# Nanobody edits at a hydrophobic surface of RsfS

The target is the ribosomal silencing factor RsfS from Clostridia, whose family keeps ribosomal subunits from joining. The binder is a 126-residue nanobody.

Target sequence: MTLDPGVLAETAVRAARSKKAYDIVVLNISTSSIMADNFLICTGRSTIHVKSIAEGIIEEIEKEAGLVPRLEGWRQAKWILMDYGSLIVHVFLEEDRKFYNLERLWGDAGKLGLARNE

Starting nanobody: QVQLVESGGGLVQAGDSLRLSCAASGRTFGALGSGWFRQALGKEREFVAVISLSTGRTYYTDSVKGRFTISRDNAKNTVYLQMNSLKPEDTAVYYCARFNLPLGIDIESPAGYAYWGQGTQVTVSS

Predicted structure:
């Protein structure tokens, strides 16, 4: 049984917020792409902080949903990608987030369901 | 860097089946999907099918729906295209391709695909 994509994204947002991630954005890409339903994009202030945010998200989603992600980018922690299927989580250092600019590239896809989380 | 290698092409009669494979060697950050395009002699490369490597969702061009099935084996880093009820119109070079971040939203456009195989010929005689 697969969790509602919105619920999974909300769980990830709560975890990111509890780890004090910056600039948390959820993009709903489901209307523009079959690849996933949502991207969560957020920022850590250092590689250690990026790893801490990712760990928090991994722990909370495993606790709430029993899911573990396909994980990429862990060693350098400039961009950690956590692939949960319907949700793909991106935790960046600020400079790397600006460089890759996923929000601009995918932003038209996300406008229909954009949510700013606290 | 990833290399994509297609196999399974050949010459068959109308009504026959073929199974194409696309094996990826190496790893790429941010791979979300894998697809098949085809190019008939004298025509533009056209979209055939794509599968999300994340969700397993699939999408097909209209002319192949019900006849072709795309599938994946993530453990083997391989994507398959099962082609049933082949028609002479399916004759083409078939290319596999990877849909990668940060590129492209448009799953039917070649521009959204970062990595391509060299192609395998499928010829369907009447």
């Amino acid at each position: 049984m697969t969790l509602d994509p919105g619920v999974l994204a909300e769980t990830a947002v709560r975890a990111a917020r509890s780890k004090k991630a910056y600039d948390i954005v959820v993009l709903n890409i489901s209307t523009s792409s079959i690849m996933a339903d949502n991207f969560l994009i957020c920022t850590g202030r250092s590689t250690i902080h990026v790893k801490s945010i990712a760990e928090g998200i991994i722990e909370e989603i495993e606790k709430e949903a029993g899911l573990v992600p396909r994980l990429e980018g862990w060693r350098q922690a400039k961009w950690i990608l956590m692939d949960y299927g319907s949700l793909i989580v991106h935790v960046f250092l600020e400079e790397d987030r600006k460089f890759y600019n996923l929000e601009r590239l995918w932003g038209d896809a996300g406008k229909l369901g954009l949510a700013r989380n606290e | 860097q990833v290399q994509l290698v297609e196999s399974g092409g050949g010459l068959v009669q109308a009504g026959d089946s073929l199974r194409l494979s696309c094996a990826a060697s190496g790893r790429t950050f941010g791979a979300l999907g894998s697809g098949w395009f085809r190019q008939a002699l004298g025509k533009e490369r056209e979209f055939v099918a794509v599968i999300s490597l994340s969700t397993g969702r699939t999408y097909y061009t209209d002319s192949v729906k019900g006849r072709f099935t795309i599938s994946r084996d993530n453990a083997k880093n391989t994507v398959y295209l099962q082609m049933n009820s082949l028609k002479p119109e399916d004759t083409a070079v078939y290319y596999c391709a990877r849909f990668n971040l940060p590129l492209g939203i448009d799953i039917e456009s070649p521009a959204g695909y970062a990595y391509w195989g060299q192609g395998t010929q499928v010829t369907v005689s009447s």

The site on RsfS spans a loop around Ile34 and Met35, a strand surface bearing Trp79, Leu81 and Ile88, and a helical region around Trp106. Arg70, Glu72, Asp37 and Asp83 add charge. Numbering is sequential along each chain.

All structures and binding effects described here are computed, not measured. Each candidate is made from and compared with the template, the best design so far. Edited residues always belong to the nanobody.

## S52L/T58V/G104K

In CDR2, Ser52 rests against target Met35 and hydrogen-bonds to its backbone, while Thr58 grazes target Ile34. Gly104 in CDR3 only brushes target Trp106.

Together the edits are expected to reduce affinity sharply, and no reliable complex emerges. Leucine cannot replace the serine's side-chain hydrogen bond, a plausible cause, but the three effects cannot be separated.

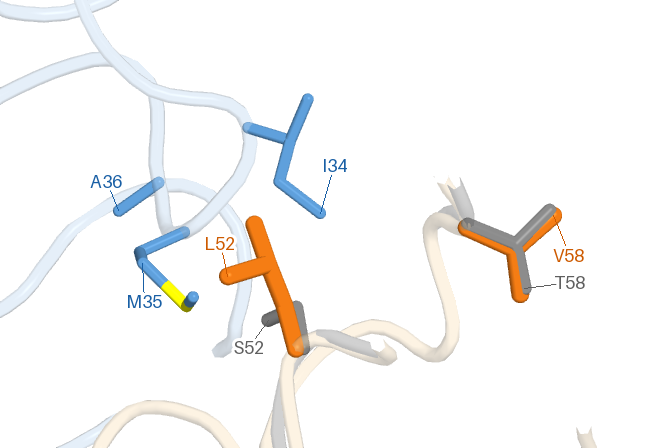
S52L and T58V overlaid on the template's pose near target Ile34, Met35 and Ala36, with old side chains gray, new ones orange and target residues blue. Dashes in these pictures mark polar contacts in a single prediction; some don't hold up in repeat predictions, and the text doesn't count them.

## L32W/Y59E/I105T

Leu32 in CDR1 lies against target Met35 and Ile88, Tyr59 in CDR2 skims target Ile34, and Ile105 in CDR3 contacts target Leu105 and Trp106.

This candidate is predicted to be severely damaging, and its placement is uncertain. Tryptophan may crowd position 32, while the other edits put more polar groups beside hydrophobic target residues.

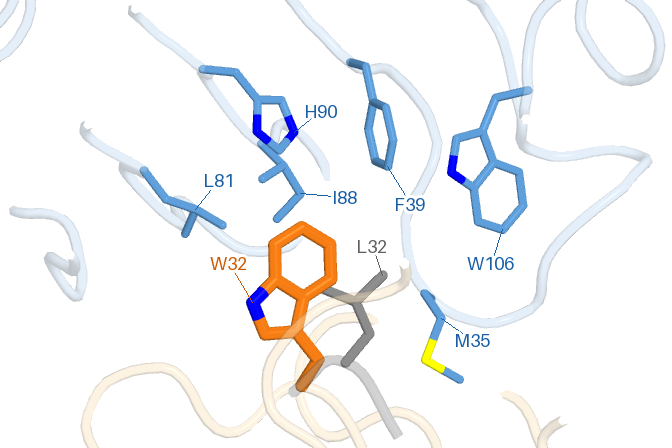
L32W among target Met35, Phe39, Leu81, Ile88, His90 and Trp106.

## I105Y/E108D

Both edits fall in CDR3, where Ile105 meets target Leu105 and Trp106, and Glu108 has no lasting target contact.

The pair is predicted to boost binding and enters the template. Tyr105 keeps both partners, Asp108 stays out of contact, and nanobody Ile107 now reaches target Met35. A broad aromatic ring may cover the helical surface better, although the tyrosine is not tested alone.

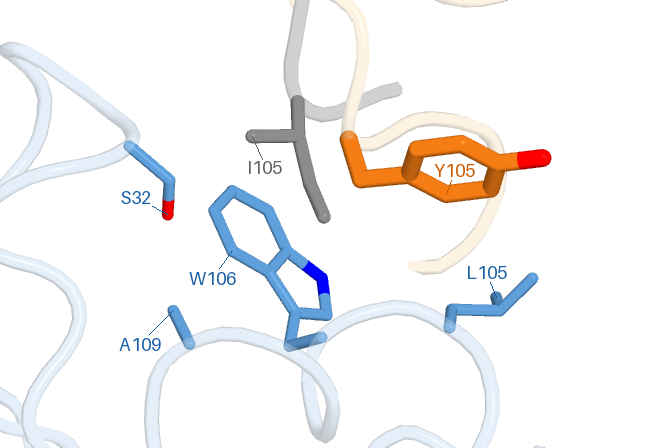
I105Y beside target Ser32, Leu105, Trp106 and Ala109.

## S54G

Ser54 in CDR2 hydrogen-bonds to target Asp83 and sits against target Gly85.

Removing its side chain is predicted to be tolerated, with essentially no change, so the template keeps serine. Gly54 only grazes the two residues. The hydrogen bond apparently adds little, perhaps because water satisfies the aspartate about as well.

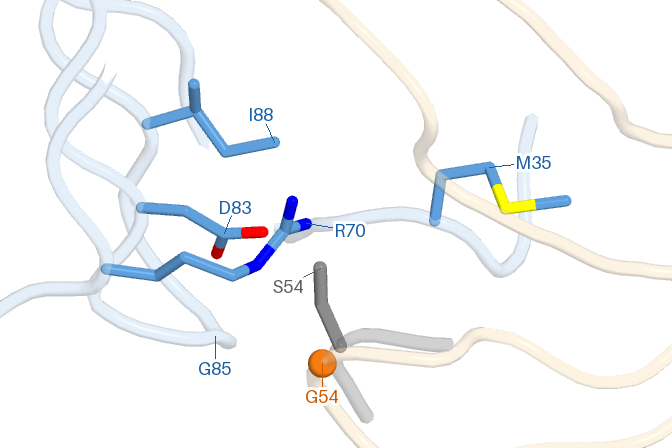
S54G near target Arg70, Asp83 and Gly85.

## G33F/R57W

Gly33 in CDR1 lightly touches target Met35. Arg57 in CDR2 lies along target Ile34 and forms a salt bridge with target Asp37.

A large loss of affinity is expected, and the model finds no dependable binding position. The salt bridge is no longer possible, and a ring may not fit where glycine stood. Either could be responsible.

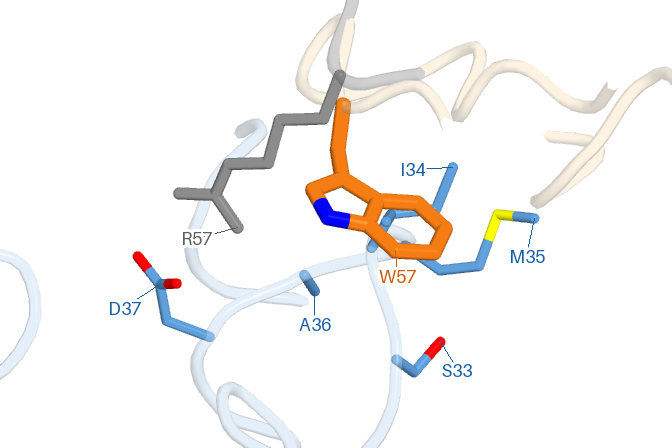
R57W overlaid on the template's pose beside target Ile34, Met35 and Asp37.

## R57K

This edit retains the positive charge at position 57, where arginine engages target Ile34 and Asp37.

Lysine is predicted to diminish binding and is not adopted. It makes no salt bridge and only glancing contact with Ile34. Charge alone therefore seems insufficient: arginine's longer reach and flat guanidinium group probably let it serve both partners.

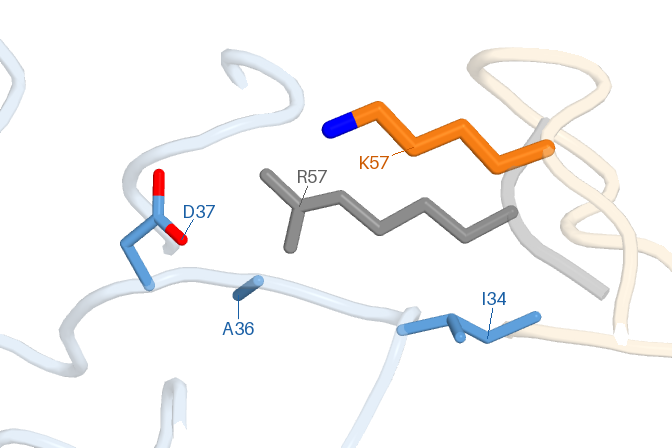
R57K beside target Ile34, Ala36 and Asp37.

## F29H/S54K/R57K

Phe29 in CDR1 covers target Glu72, Gly73, Trp79 and Leu81. Ser54 bonds to target Asp83, and Arg57 pairs with target Asp37.

The combination is expected to reduce affinity greatly, leaving no trustworthy model of the complex. R57K alone has a milder predicted cost, so the other edits probably add to it. Histidine is smaller and more polar than phenylalanine, and lysine may be too long for position 54.

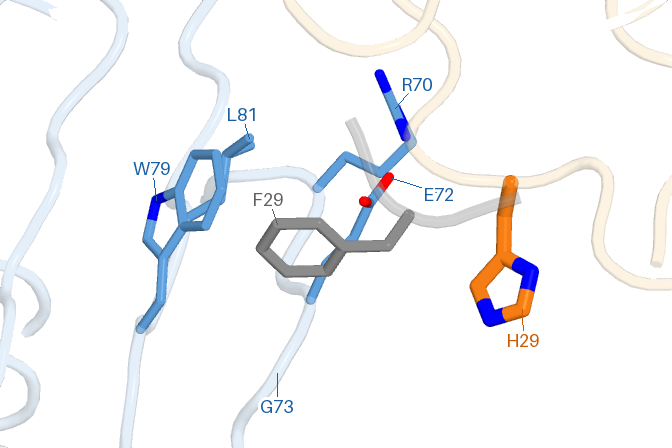
F29H overlaid on the template's pose near target Glu72, Gly73, Trp79 and Leu81.

## S54D

Aspartate replaces the serine whose hydroxyl bonds to target Asp83, next to target Gly85.

This single edit is predicted to be highly damaging, with no convincing bound arrangement. Since glycine is tolerated here, the lost hydrogen bond is an unlikely explanation. Repulsion from Asp83, possibly worsened by crowding, fits better.

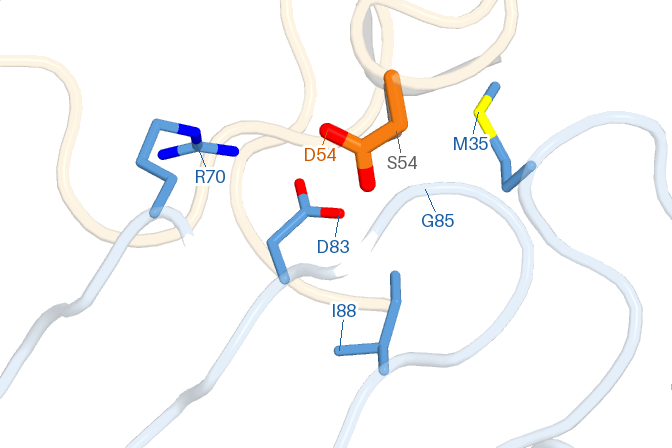
S54D overlaid on the template's pose near target Arg70, Asp83 and Gly85.

## S54N/F99L/L101F

In CDR3, Phe99 contacts target Met35 and Trp106, and Leu101 nestles among target Phe39, Trp79 and Trp106. Ser54 supplies the bond to target Asp83.

These edits are predicted to diminish binding steeply, and the pose becomes unreliable. Swapping leucine and phenylalanine preserves hydrophobicity but relocates bulk, which may spoil the fit. Asn54 could also contribute.

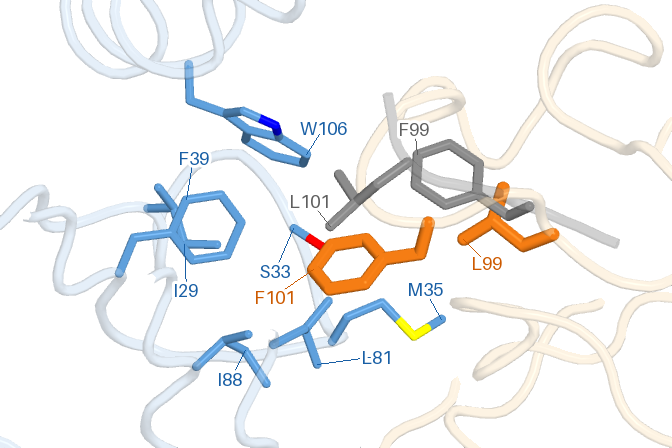
L101F and F99L among target Met35, Phe39, Leu81, Ile88 and Trp106.

## T28V

Thr28 in CDR1 makes only marginal contact with target Glu72.

Valine is predicted to be neutral, and the template stands. The similarly shaped side chain remains peripheral. Elsewhere, nanobody Leu101 and Tyr105 pick up target Leu102 and Leu112, respectively, while nanobody Ser52 and Ile107 stop packing against target Met35. These shifts may offset one another.

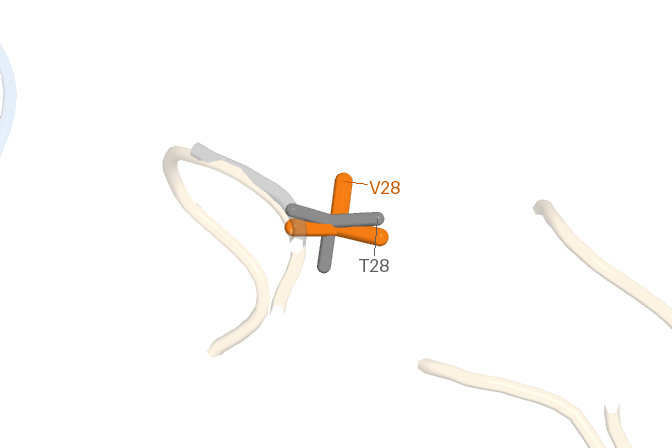
T28V, with no target residue close enough to be drawn.

## P102Y

Pro102 in CDR3 rests on target Trp79 and Tyr100.

Tyrosine is expected to enhance affinity and is carried forward. It keeps the same two aromatic partners, probably offering them more surface, and removing proline may also let the loop adjust. Nanobody Leu101 trades target Phe39 for His90 and Leu102, while nanobody Leu32 moves from target Ile88 to Phe39.

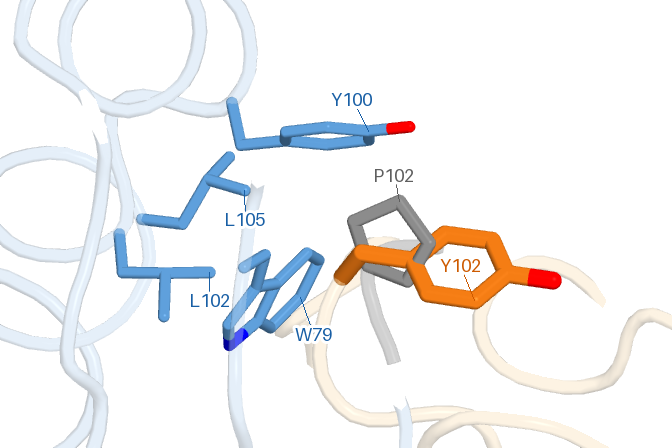
P102Y beside target Trp79, Tyr100, Leu102 and Leu105.

## L32F/Y102S/I107W

In the template, Leu32 contacts target Met35 and Phe39, and Tyr102 contacts target Trp79 and Tyr100. Ile107 in CDR3 touches target Ile34, Met35 and Arg116.

The set is predicted to be strongly damaging. Phe32 shifts to target Leu81 and Ile88, Ser102 barely reaches the aromatic pair, and Trp107 retains only Met35. Nanobody Tyr59 loses target Ile34, and nanobody Asp106 loses a salt bridge to target Arg116. The disruption is too widespread to assign to one edit.

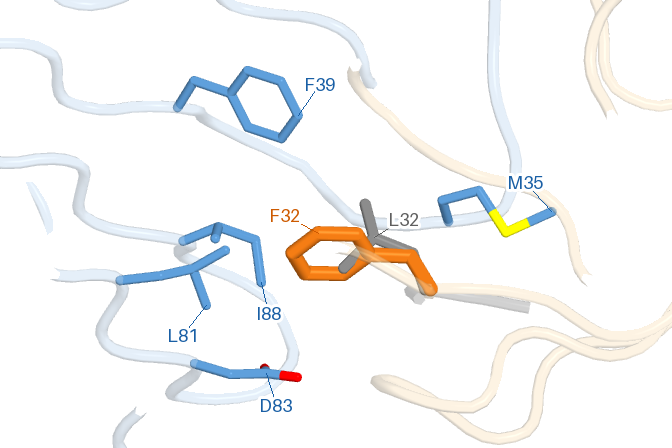
L32F among target Met35, Phe39, Leu81, Asp83 and Ile88.

## G30S/F99Y/L101D

Gly30 in CDR1 bonds through its backbone to target Glu72, and Phe99 contacts target Met35 and Trp106. Leu101 sits among target Trp79, His90 and Leu102, with a backbone hydrogen bond to target Trp106.

Predicted binding falls drastically, and the nanobody has no well-defined position. Burying a carboxylate in the leucine's largely nonpolar surroundings is a likely cost, though the two added hydroxyl groups may also matter.

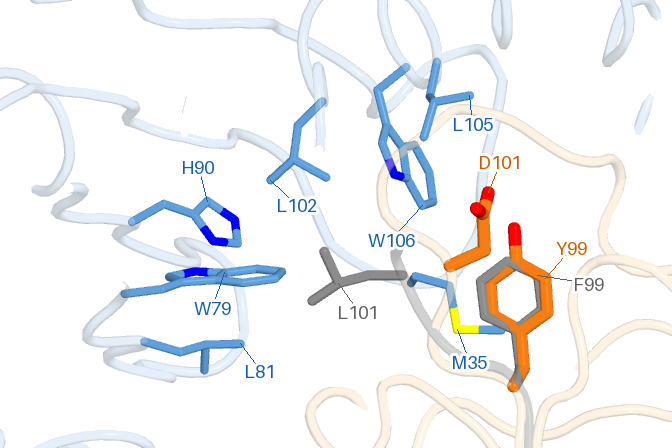
L101D and F99Y overlaid on the template's pose near target Met35, Trp79, His90, Leu102 and Trp106.

## L32F

Here only Leu32, which lies against target Met35 and Phe39, is changed.

Phenylalanine is expected to reduce affinity substantially. It touches target Met35, Leu81, Asp83 and Ile88, but nanobody Phe29 loses target Gly73, and nanobody Asp106 loses its salt bridge to target Arg116. The ring probably wedges the interface out of alignment despite having more neighbors, consistent with both earlier candidates carrying an aromatic residue here.

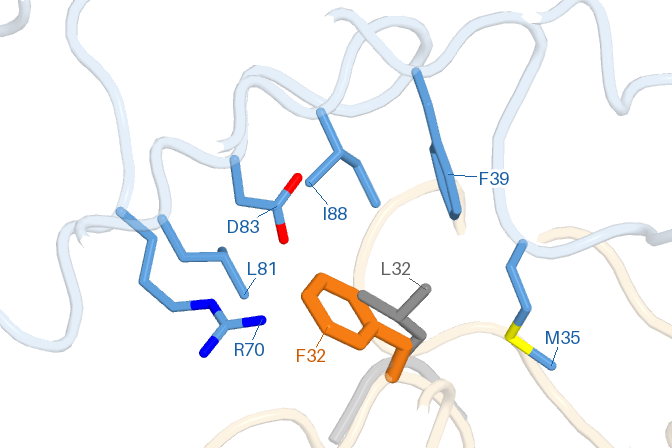
L32F near target Met35, Phe39, Arg70, Leu81, Asp83 and Ile88.

## A31I/S52N/S109G

Ala31 in CDR1 and Ser109 in CDR3 have no persistent target contacts in the template. Ser52 touches target Ile34 and Met35 and hydrogen-bonds to the Met35 backbone.

The three edits are predicted to be advantageous and join the template. Asn52 bonds to the backbones of both Ile34 and Met35, Ile31 makes a backbone hydrogen bond to target Arg70, and Gly109 remains out of contact. Nanobody Leu32 returns from target Phe39 to Ile88, nanobody Ser54 leaves target Gly85, and nanobody Thr55 gives up its bond to the Ile34 backbone. The asparagine amide seems well matched to the exposed loop backbone, but its contribution is not isolated.

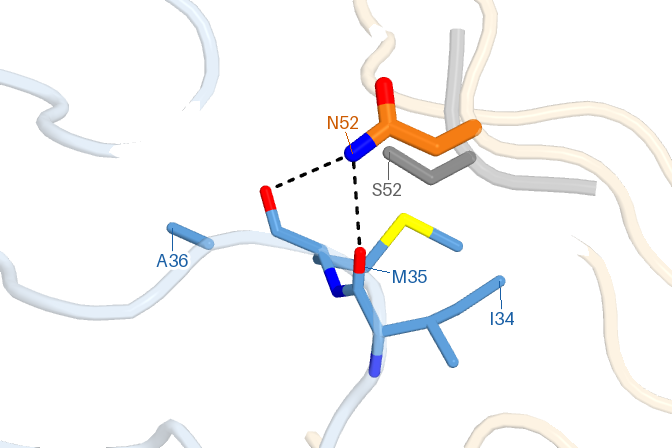
S52N beside target Ile34, Met35 and Ala36.

## L101G

This edit removes the side chain that contacts target Trp79, His90 and Leu102, at a position whose backbone bonds to target Trp106.

Glycine is predicted to diminish binding severely, and no credible complex is obtained. It probably leaves a cavity and loosens CDR3. Alongside the candidates with phenylalanine or aspartate here, this suggests a need for a nonpolar side chain of about leucine's size.

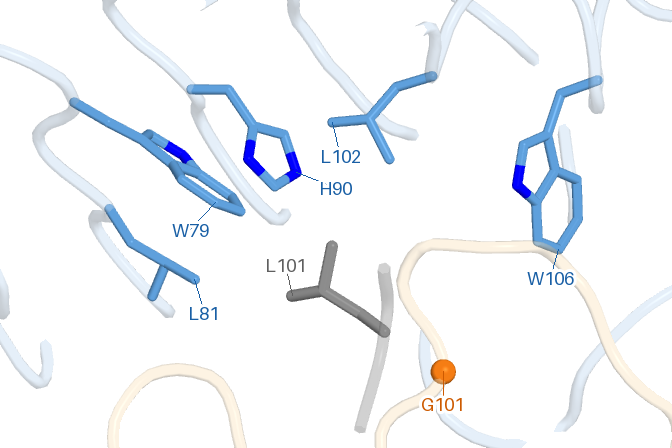
L101G among target Trp79, Leu81, His90, Leu102 and Trp106.

## F29K/G30E

Phe29 spans target Glu72, Gly73, Trp79 and Leu81, while the Gly30 backbone bonds to Glu72.

The pair is expected to reduce affinity markedly, and its docking is unresolved. Lysine removes the aromatic cover from Trp79 and Leu81, and glutamate brings a like charge near Glu72. Both are plausible penalties.

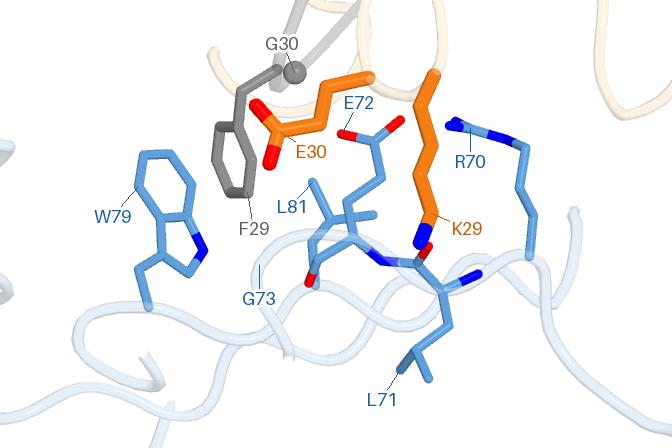
F29K and G30E overlaid on the template's pose near target Arg70, Glu72, Trp79 and Leu81.

## The resulting design

The best design overall carries A31I/S52N/P102Y/I105Y/E108D/S109G. It is predicted to bind far better than the starting nanobody, with a confidently modelled interface.

Final nanobody: QVQLVESGGGLVQAGDSLRLSCAASGRTFGILGSGWFRQALGKEREFVAVINLSTGRTYYTDSVKGRFTISRDNAKNTVYLQMNSLKPEDTAVYYCARFNLYLGYDIDGPAGYAYWGQGTQVTVSS

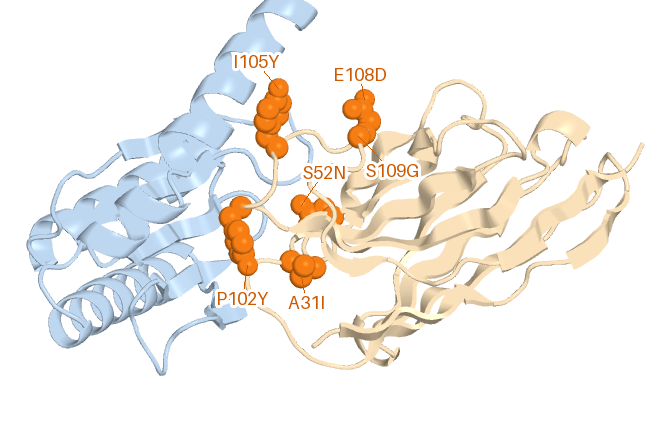
The whole final complex, with the target pale blue, the nanobody pale orange and side chains that differ from the start as orange spheres.

## What RsfS wants from a binder

The predictions favor a closely fitted hydrophobic center. Nanobody Leu101 fills the space by target Trp79, His90 and Leu102, and nanobody Leu32 fits against target Met35 and Ile88. Phenylalanines at 29 and 99 cover target Trp79/Leu81 and Met35/Trp106, respectively, although neither is edited alone, and Ile107 adds contact with Met35. Aromatic side chains appear welcome in CDR3 at 102, against target Trp79 and Tyr100, and probably at 105, against target Trp106 and Ala109.

Around this center, the models favor specific polar contacts: arginine at 57 for target Asp37, a small hydrogen-bonding residue such as asparagine at 52 for the target's Ile34–Met35 backbone, and backbone bonds from positions 30 and 31 to target Glu72 and Arg70. Position 54 accepts serine or glycine, and position 28 threonine or valine.

The clearest predicted liabilities are an aromatic ring at 32, a negative charge at 54, loss of the side chain at 101 and, less severely, lysine at 57. Charged residues at 29, 30 and 101 also look unfavorable, though that evidence comes only from combined edits.